The binder covers a mostly helical surface of a MarR family protein from Latilactobacillus. One target helix presents several arginines and lysines, while nearby loops offer aspartates, small polar groups and leucines.

Target sequence: MQPETDSNLVDRFNEWYLQIGQIYNKINHLTVTHDLTYDQFLILREVKLNPNIEVAKLSESFDLSGPAISRKINVLFRKHLIVKNRSDEMDQRKVFISLNEQGLRMVDQLEVDFYLFFKHFKDDGNADLSQLFAQTNHLFDTLDKWEPNSDIID

Starting minibinder, 88 residues: SGLTPEQYVAILSRLVARRIEREPFVTFDQIDDFIDAFIAAVREEERRLTGDERLVDAFTRDLEAEIDRSYEAFDELYLARQRELAAQ

The predicted pose of the binder on its target:
Amino acid sequence: MQPETDSNLVDRFNEWYLQIGQIYNKINHLTVTHDLTYDQFLILREVKLNPNIEVAKLSESFDLSGPAISRKINVLFRKHLIVKNRSDEMDQRKVFISLNEQGLRMVDQLEVDFYLFFKHFKDDGNADLSQLFAQTNHLFDTLDKWEPNSDIID
Amino acid sequence: SGLTPEQYVAILSRLVARRIEREPFVTFDQIDDFIDAFIAAVREEERRLTGDERLVDAFTRDLEAEIDRSYEAFDELYLARQRELAAQ
């Protein structure tokens, strides 16, 4: 079995992916005014949505190694944005994370800042962001179901 | 014969600083991936030198602890560089 390939499609995807990196950097500049990277904001937002979340769950949610998520959590703790709680009796390795008041205010302010950025971008840029997000979510769903061996079998 | 955790982190710190300075589009997640790759490479070298997984595991824990002490400095350096780029 031979899959059809389109080399122009591969080139267009590669260019699109590199442009996503540039967009990330512009978004990252929004969070810099709050002494945060965009990645740190996304973690804080996840903690807001899931109070007292286990660090292991954050590792899964962000597809990060245990050491990587632990380093990010320690930075946020030193920035005074989160509270760390340890497991009680049986498993001292479990750590749970909640926002403190400063962390909640930070996330809320950044959500407003991002809302205004995307509203301005939509209003001035004439971009169909809803269609972009829908197609990107569809791509993600397709990739999430992809099995490595399905192409190799071919 | 091998390097200490502190010596490895001194090397890592220089490599991280170089990437932050020279790659204006690097994400901090890519810095974290680089740190993980560095840990894996050091772990493999210690395995080669000692041949003892218990010693490798202990060394890796010490290395990770030393990296944790430096990680805030990596974050600060990255943010400072990104502020410079945003001002241009």

All structures and binding effects described here are computed, not measured in a laboratory. Each variant edits the working design, meaning the best binder so far.

## Variant 1: D68M

How does D68M alter the way the binder recognises the target?

Result: Predicted recognition improves greatly. On binder helix 3, Asp68 only grazes target Arg71, Asn74 and Arg78, whereas methionine settles against target Ser70, Arg71 and Asn74. Despite the positive charges nearby, a long nonpolar side chain seems to suit this spot. D68M joins the working design.

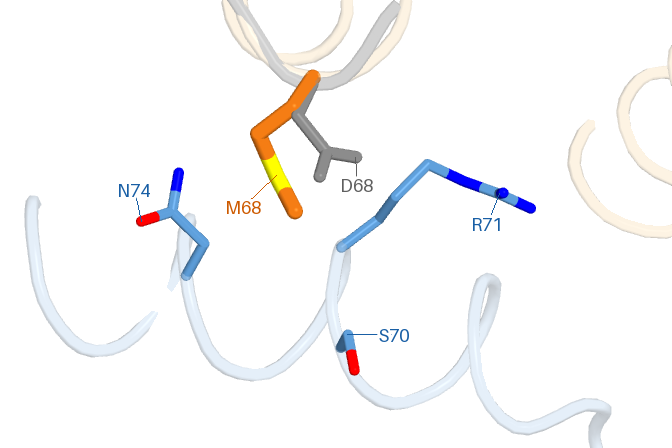
D68M beside target Ser70, Arg71 and Asn74, with the old side chain gray, the new one orange and target residues blue. Throughout, dashed lines are the polar contacts of just the one model drawn; only those that persist from model to model count as bonds in the text.

## Variant 2: D36H, Y71E, Y78Q

How would binding shift if the binder took on D36H, Y71E and Y78Q?

Result: It would likely weaken sharply. In the working design, binder Asp36 bonds to target Ser65 and Arg71, binder Tyr71 lies against target Arg71 and Val75, and binder Tyr78 meets target Asn28 and Thr37. The variant cannot be placed reliably, so its contacts are unknown, and no single edit takes the blame.

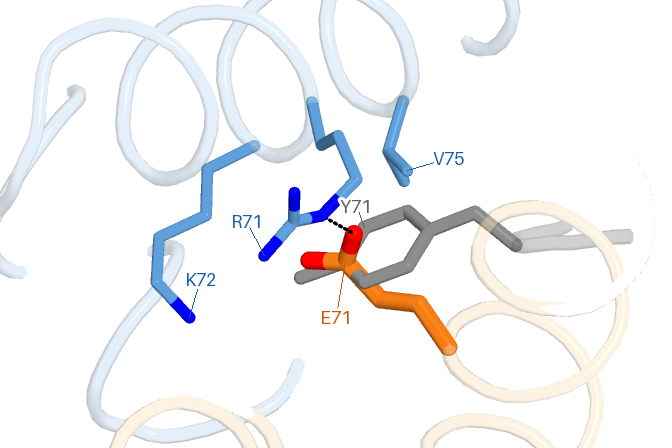
Y71E with target Arg71, Lys72 and Val75.

## Variant 3: F25S, M68D

Can I order F25S with M68D without worrying about losing binding?

Result: No, predicted binding drops steeply. Binder Phe25, in a loop, covers target Gly21, Gln22 and Asn25; serine just brushes the last. M68D also surrenders the methionine's packing, so both edits may contribute.

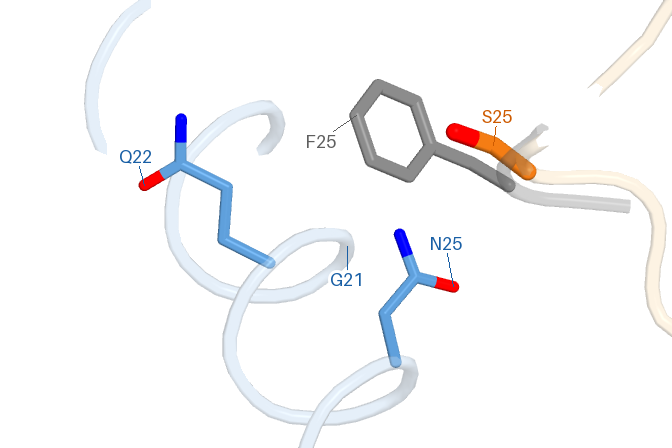
F25S with target Gly21, Gln22 and Asn25.

## Variant 4: Y78H

How does Y78H alter recognition of the target?

Result: Modelled recognition becomes much worse. Tyr78, on binder helix 3, hydrogen-bonds to target Asn28 and rests on target Thr37. The smaller histidine scarcely reaches the surface, and binder Pro24, Phe28 and Glu64 lose contacts too, suggesting that tyrosine helps seat the whole binder.

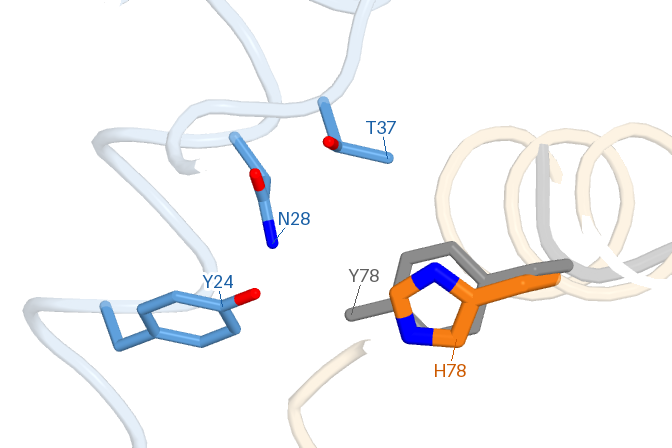
Y78H with target Tyr24, Asn28 and Thr37.

## Variant 5: D36K

How would binding shift with D36K?

Result: It is predicted to weaken. Asp36, on binder helix 2, makes a hydrogen bond to target Ser65 and a salt bridge with target Arg71. Lysine holds no stable contact, plausibly because the arginine repels it. Other contacts rearrange without making up the loss.

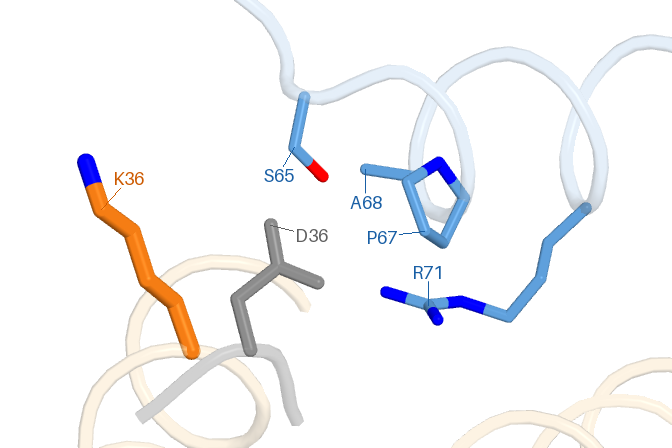
D36K with target Ser65, Pro67, Ala68 and Arg71.

## Variant 6: D29N, L79I

Can I order D29N with L79I and keep binding?

Result: Yes, binding is expected to improve. Asp29, on binder helix 2, pairs with target Lys72 but sits near the like charge of target Asp39. Asparagine hydrogen-bonds to that lysine and keeps the backbone bond to the aspartate, presumably without the repulsion. On helix 3, binder Ile79 retains leucine's contacts with target Asp35, Leu36 and Thr37 and adds Val32. Either edit could be responsible, and both enter the working design.

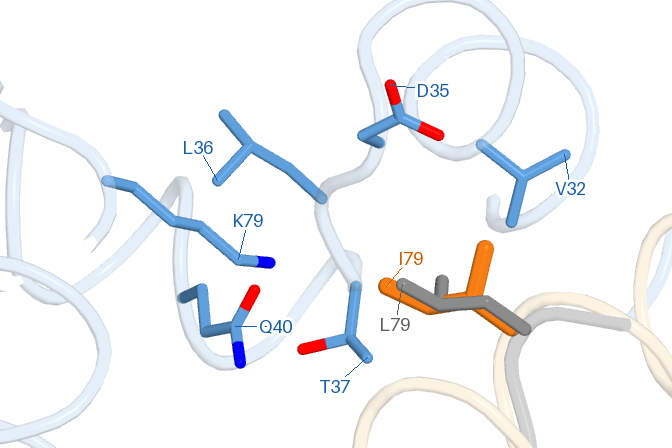
L79I with target Val32, Asp35, Leu36 and Thr37.

## Variant 7: M68D, D75V, Y78H

What do M68D, D75V and Y78H do to recognition?

Result: Predicted recognition worsens greatly. Asp75, on binder helix 3, forms a hydrogen bond to target Gln40 and a salt bridge with target Lys79; valine can make neither. The other two edits thin the packing along the same helix, so the cost may be shared.

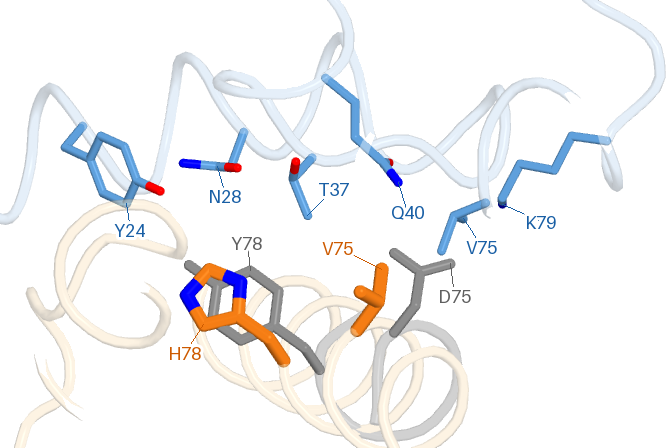
D75V and Y78H with target Tyr24, Thr37, Gln40 and Lys79.

## Variant 8: M68G

How would binding respond if the binder took on M68G?

Result: It is computed to weaken. Glycine has no side chain to replace methionine against target Arg71 and Asn74, and its flexibility may also loosen the binder helix.

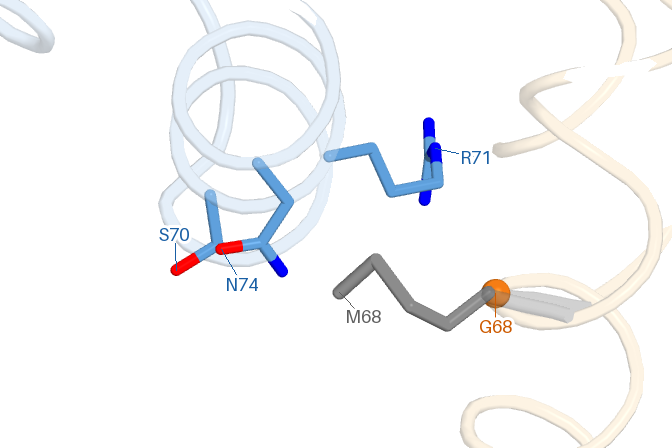
M68G with target Ser70, Arg71 and Asn74.

## Variant 9: D32W, D36Q, D75W

Can I order D32W, D36Q and D75W without risking binding?

Result: No, predicted binding falls sharply. These edits remove three binder acids that pair with target bases: Asp32 with Arg71 and Lys72, Asp36 with Arg71, and Asp75 with Lys79. Lost charge and added bulk are plausible causes, but no dependable arrangement of the complex emerges.

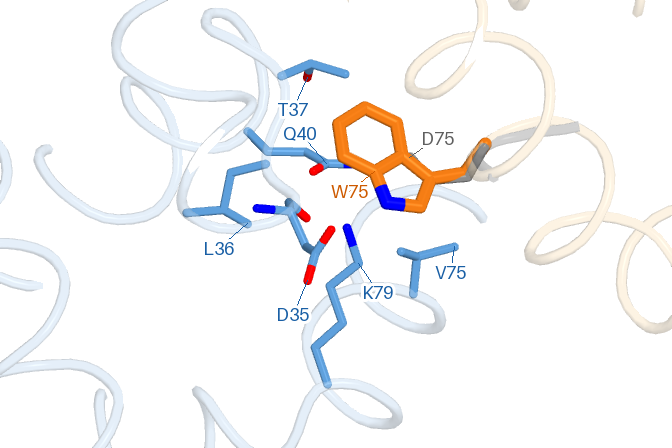
D75W near target Thr37, Gln40 and Lys79, with the variant laid onto the working design's pose.

## Variant 10: M68T, Y78K, Q82S

How do M68T, Y78K and Q82S alter recognition?

Result: Computed recognition is far poorer. Three contacts from binder helix 3 fade together: Met68 against target Arg71 and Asn74, Tyr78 against target Thr37, and Gln82's hydrogen bond to target Asn28. Each replacement only skims the surface, and their effects cannot be separated.

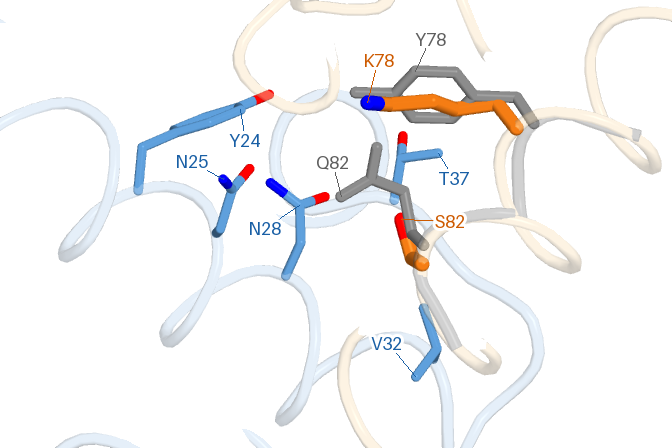
Q82S and Y78K with target Asn28, Val32 and Thr37.

## Variant 11: D33R

How would binding shift if the binder took on D33R?

Result: It is predicted to stay about the same. Asp33, on binder helix 2, has no lasting contact, while arginine hydrogen-bonds to the backbone of target Asp63 and leans on target Leu64. The contacts do not explain why this brings no gain. The working design is unchanged.

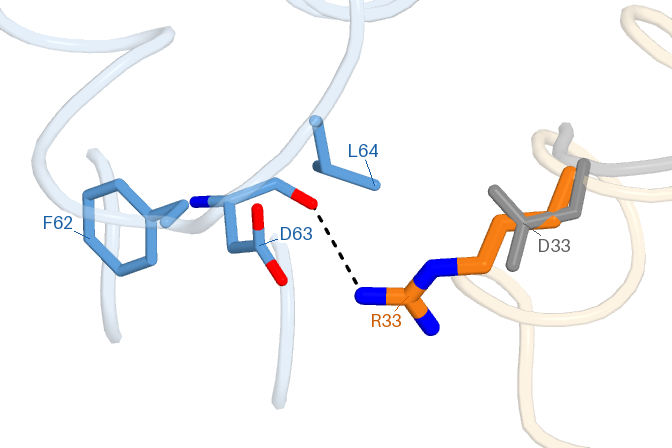
D33R with target Phe62, Asp63 and Leu64.

## Variant 12: D75W

Can I order D75W alone without losing binding?

Result: No, expect a large drop in predicted binding. Tryptophan removes the acid that engages target Gln40 and Lys79 and may be too bulky here. Its own contacts are unknown, because the binder's placement is uncertain.

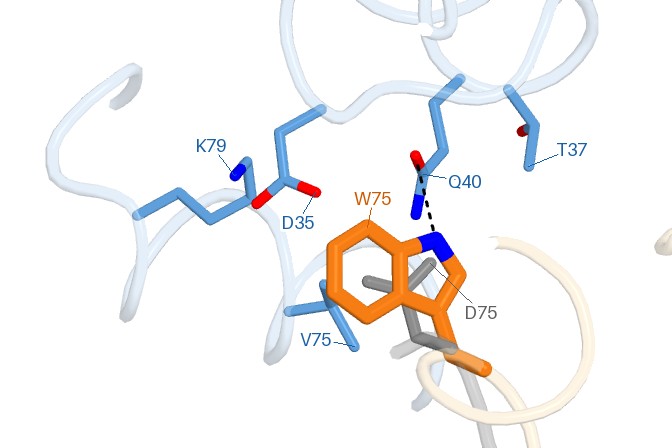
D75W with target Thr37, Gln40, Val75 and Lys79.

## Variant 13: N29M, Y78L, R83L

How do N29M, Y78L and R83L change recognition?

Result: Predicted recognition worsens. Binder Met29 reaches target Phe62 but loses the hydrogen bond to target Lys72. Binder Leu78 still meets target Thr37. On helix 3, binder Leu83 stays against target Val32 but gives up arginine's bond to that residue's backbone and its salt bridge with target Asp35. Together, the nonpolar contacts seem a poor trade for polar ones.

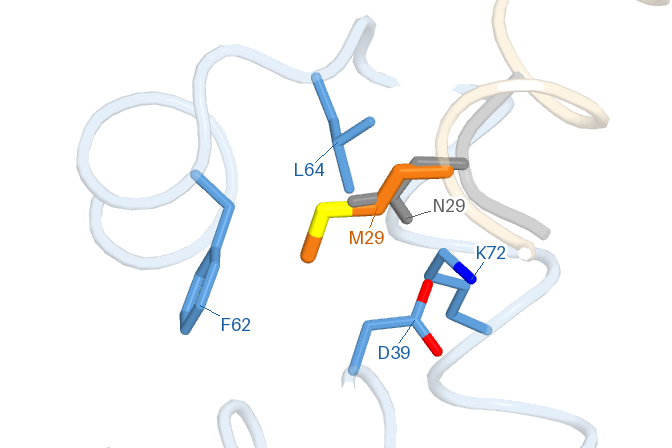
N29M with target Asp39, Phe62, Leu64 and Lys72.

## Variant 14: Q82R

Where would Q82R leave binding?

Result: Modelled binding hardly shifts. Binder position 82 exchanges a hydrogen bond to target Asn28 for packing against target Asn28 and Val32, apparently an even trade. The working design keeps glutamine.

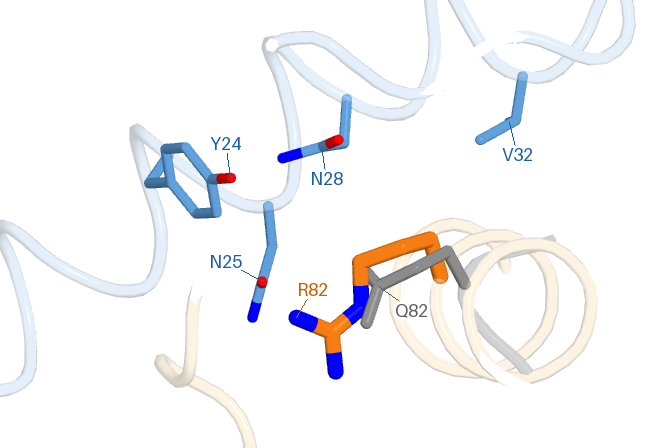
Q82R with target Asn28 and Val32.

## Variant 15: F28M, D33R, I39V

Can I order F28M, D33R and I39V without worrying about binding?

Result: Yes, predicted binding improves. All three sit on binder helix 2. Where Phe28 makes only glancing contact, Met28 forms a backbone hydrogen bond to target Asp39. Binder Arg33 again reaches the backbone of target Asp63, and binder Val39 drops isoleucine's faint touch on target Arg71. Elsewhere, binder Glu64 gains a salt bridge with that arginine, suggesting a subtle reseating. D33R alone is neutral, so the gain seems to need at least one companion edit. All three are carried forward.

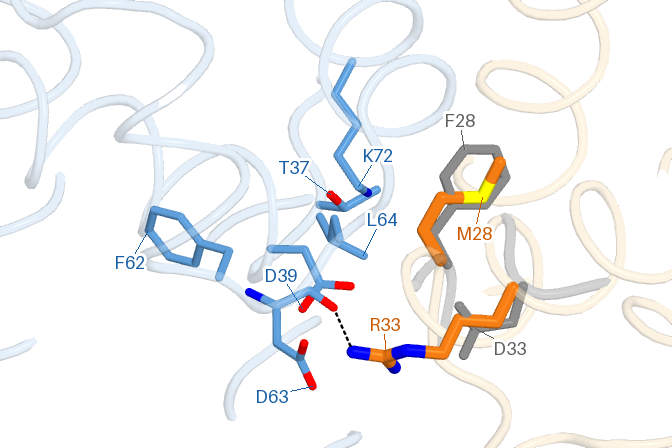
F28M and D33R with target Asp39, Asp63 and Leu64.

## Variant 16: F25L, D36V

How do F25L and D36V affect recognition?

Result: Modelled recognition declines. Binder Leu25 keeps target Gly21 and Gln22 but misses target Leu18 and Asn25, which phenylalanine also spans. Binder Val36 cannot make aspartate's bonds to target Ser65 and Arg71. Either loss could matter.

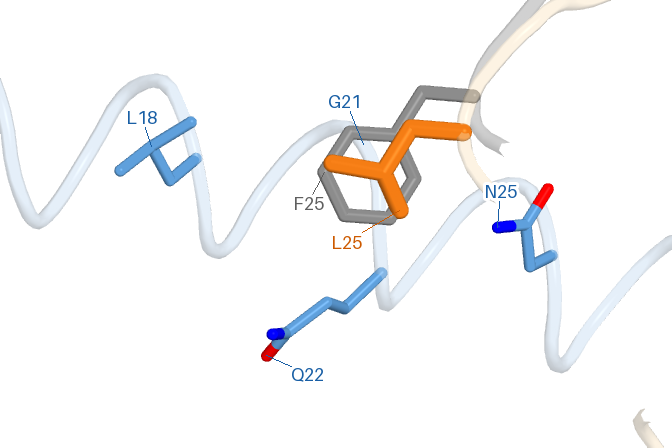
F25L with target Leu18, Gly21, Gln22 and Asn25.

## Variant 17: S70N

How would binding shift with S70N?

Result: Essentially no shift is predicted. Neither side chain at this position on binder helix 3 engages the target consistently, which probably explains the tolerance. Serine stays.

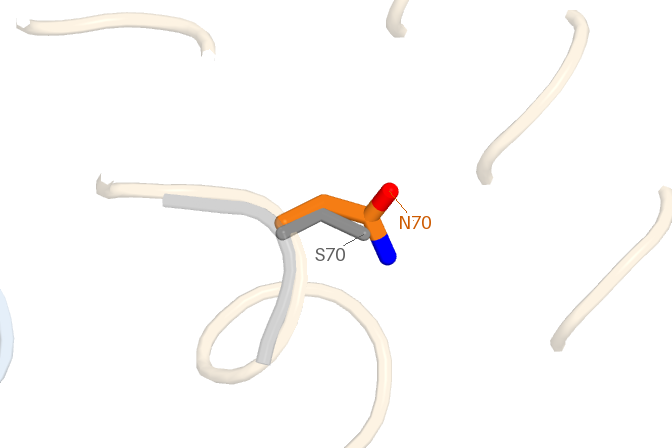
S70N, with no target residue close enough to draw.

## The design and its target

The best design overall is variant 15, which carries F28M, D29N, D33R, I39V, D68M and L79I. Its interface is modelled with confidence, and it is predicted to bind far better than the start.

Final sequence: SGLTPEQYVAILSRLVARRIEREPFVTMNQIDRFIDAFVAAVREEERRLTGDERLVDAFTRDLEAEIMRSYEAFDELYIARQRELAAQ

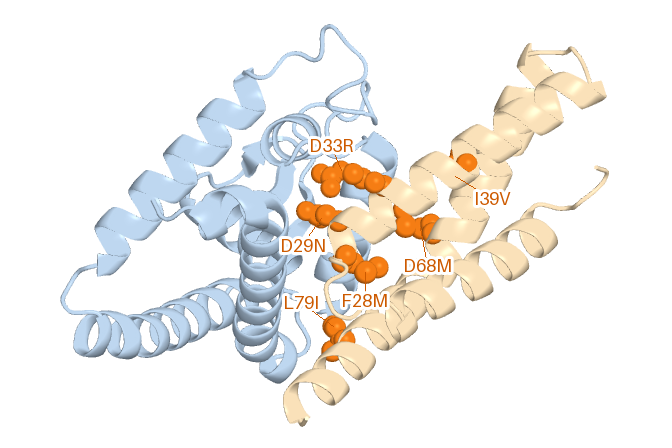
The final complex, with the target pale blue, the binder pale orange and side chains that differ from the start as orange spheres.

The predictions favor binder acids facing the target's bases: Asp36 for target Arg71, Asp75 for target Lys79 and, less certainly, Asp32 for target Arg71 and Lys72. They also favor substantial packing side chains on binder helix 3, namely methionine at 68 and tyrosine at 78.

Evidence from combined edits points to binder Phe25 and Tyr71 for broad aromatic contact, neutral Asn29 beside target Asp39, and binder Ile79 and Arg83 around target Val32 and Asp35. Binder Met28, Arg33 and Val39 are favored as a set, while binder positions 70 and 82 tolerate the single edits tried.

On the binder, the predictions argue against a positive charge at 36, tryptophan at 75, short side chains at 68 and histidine at 78.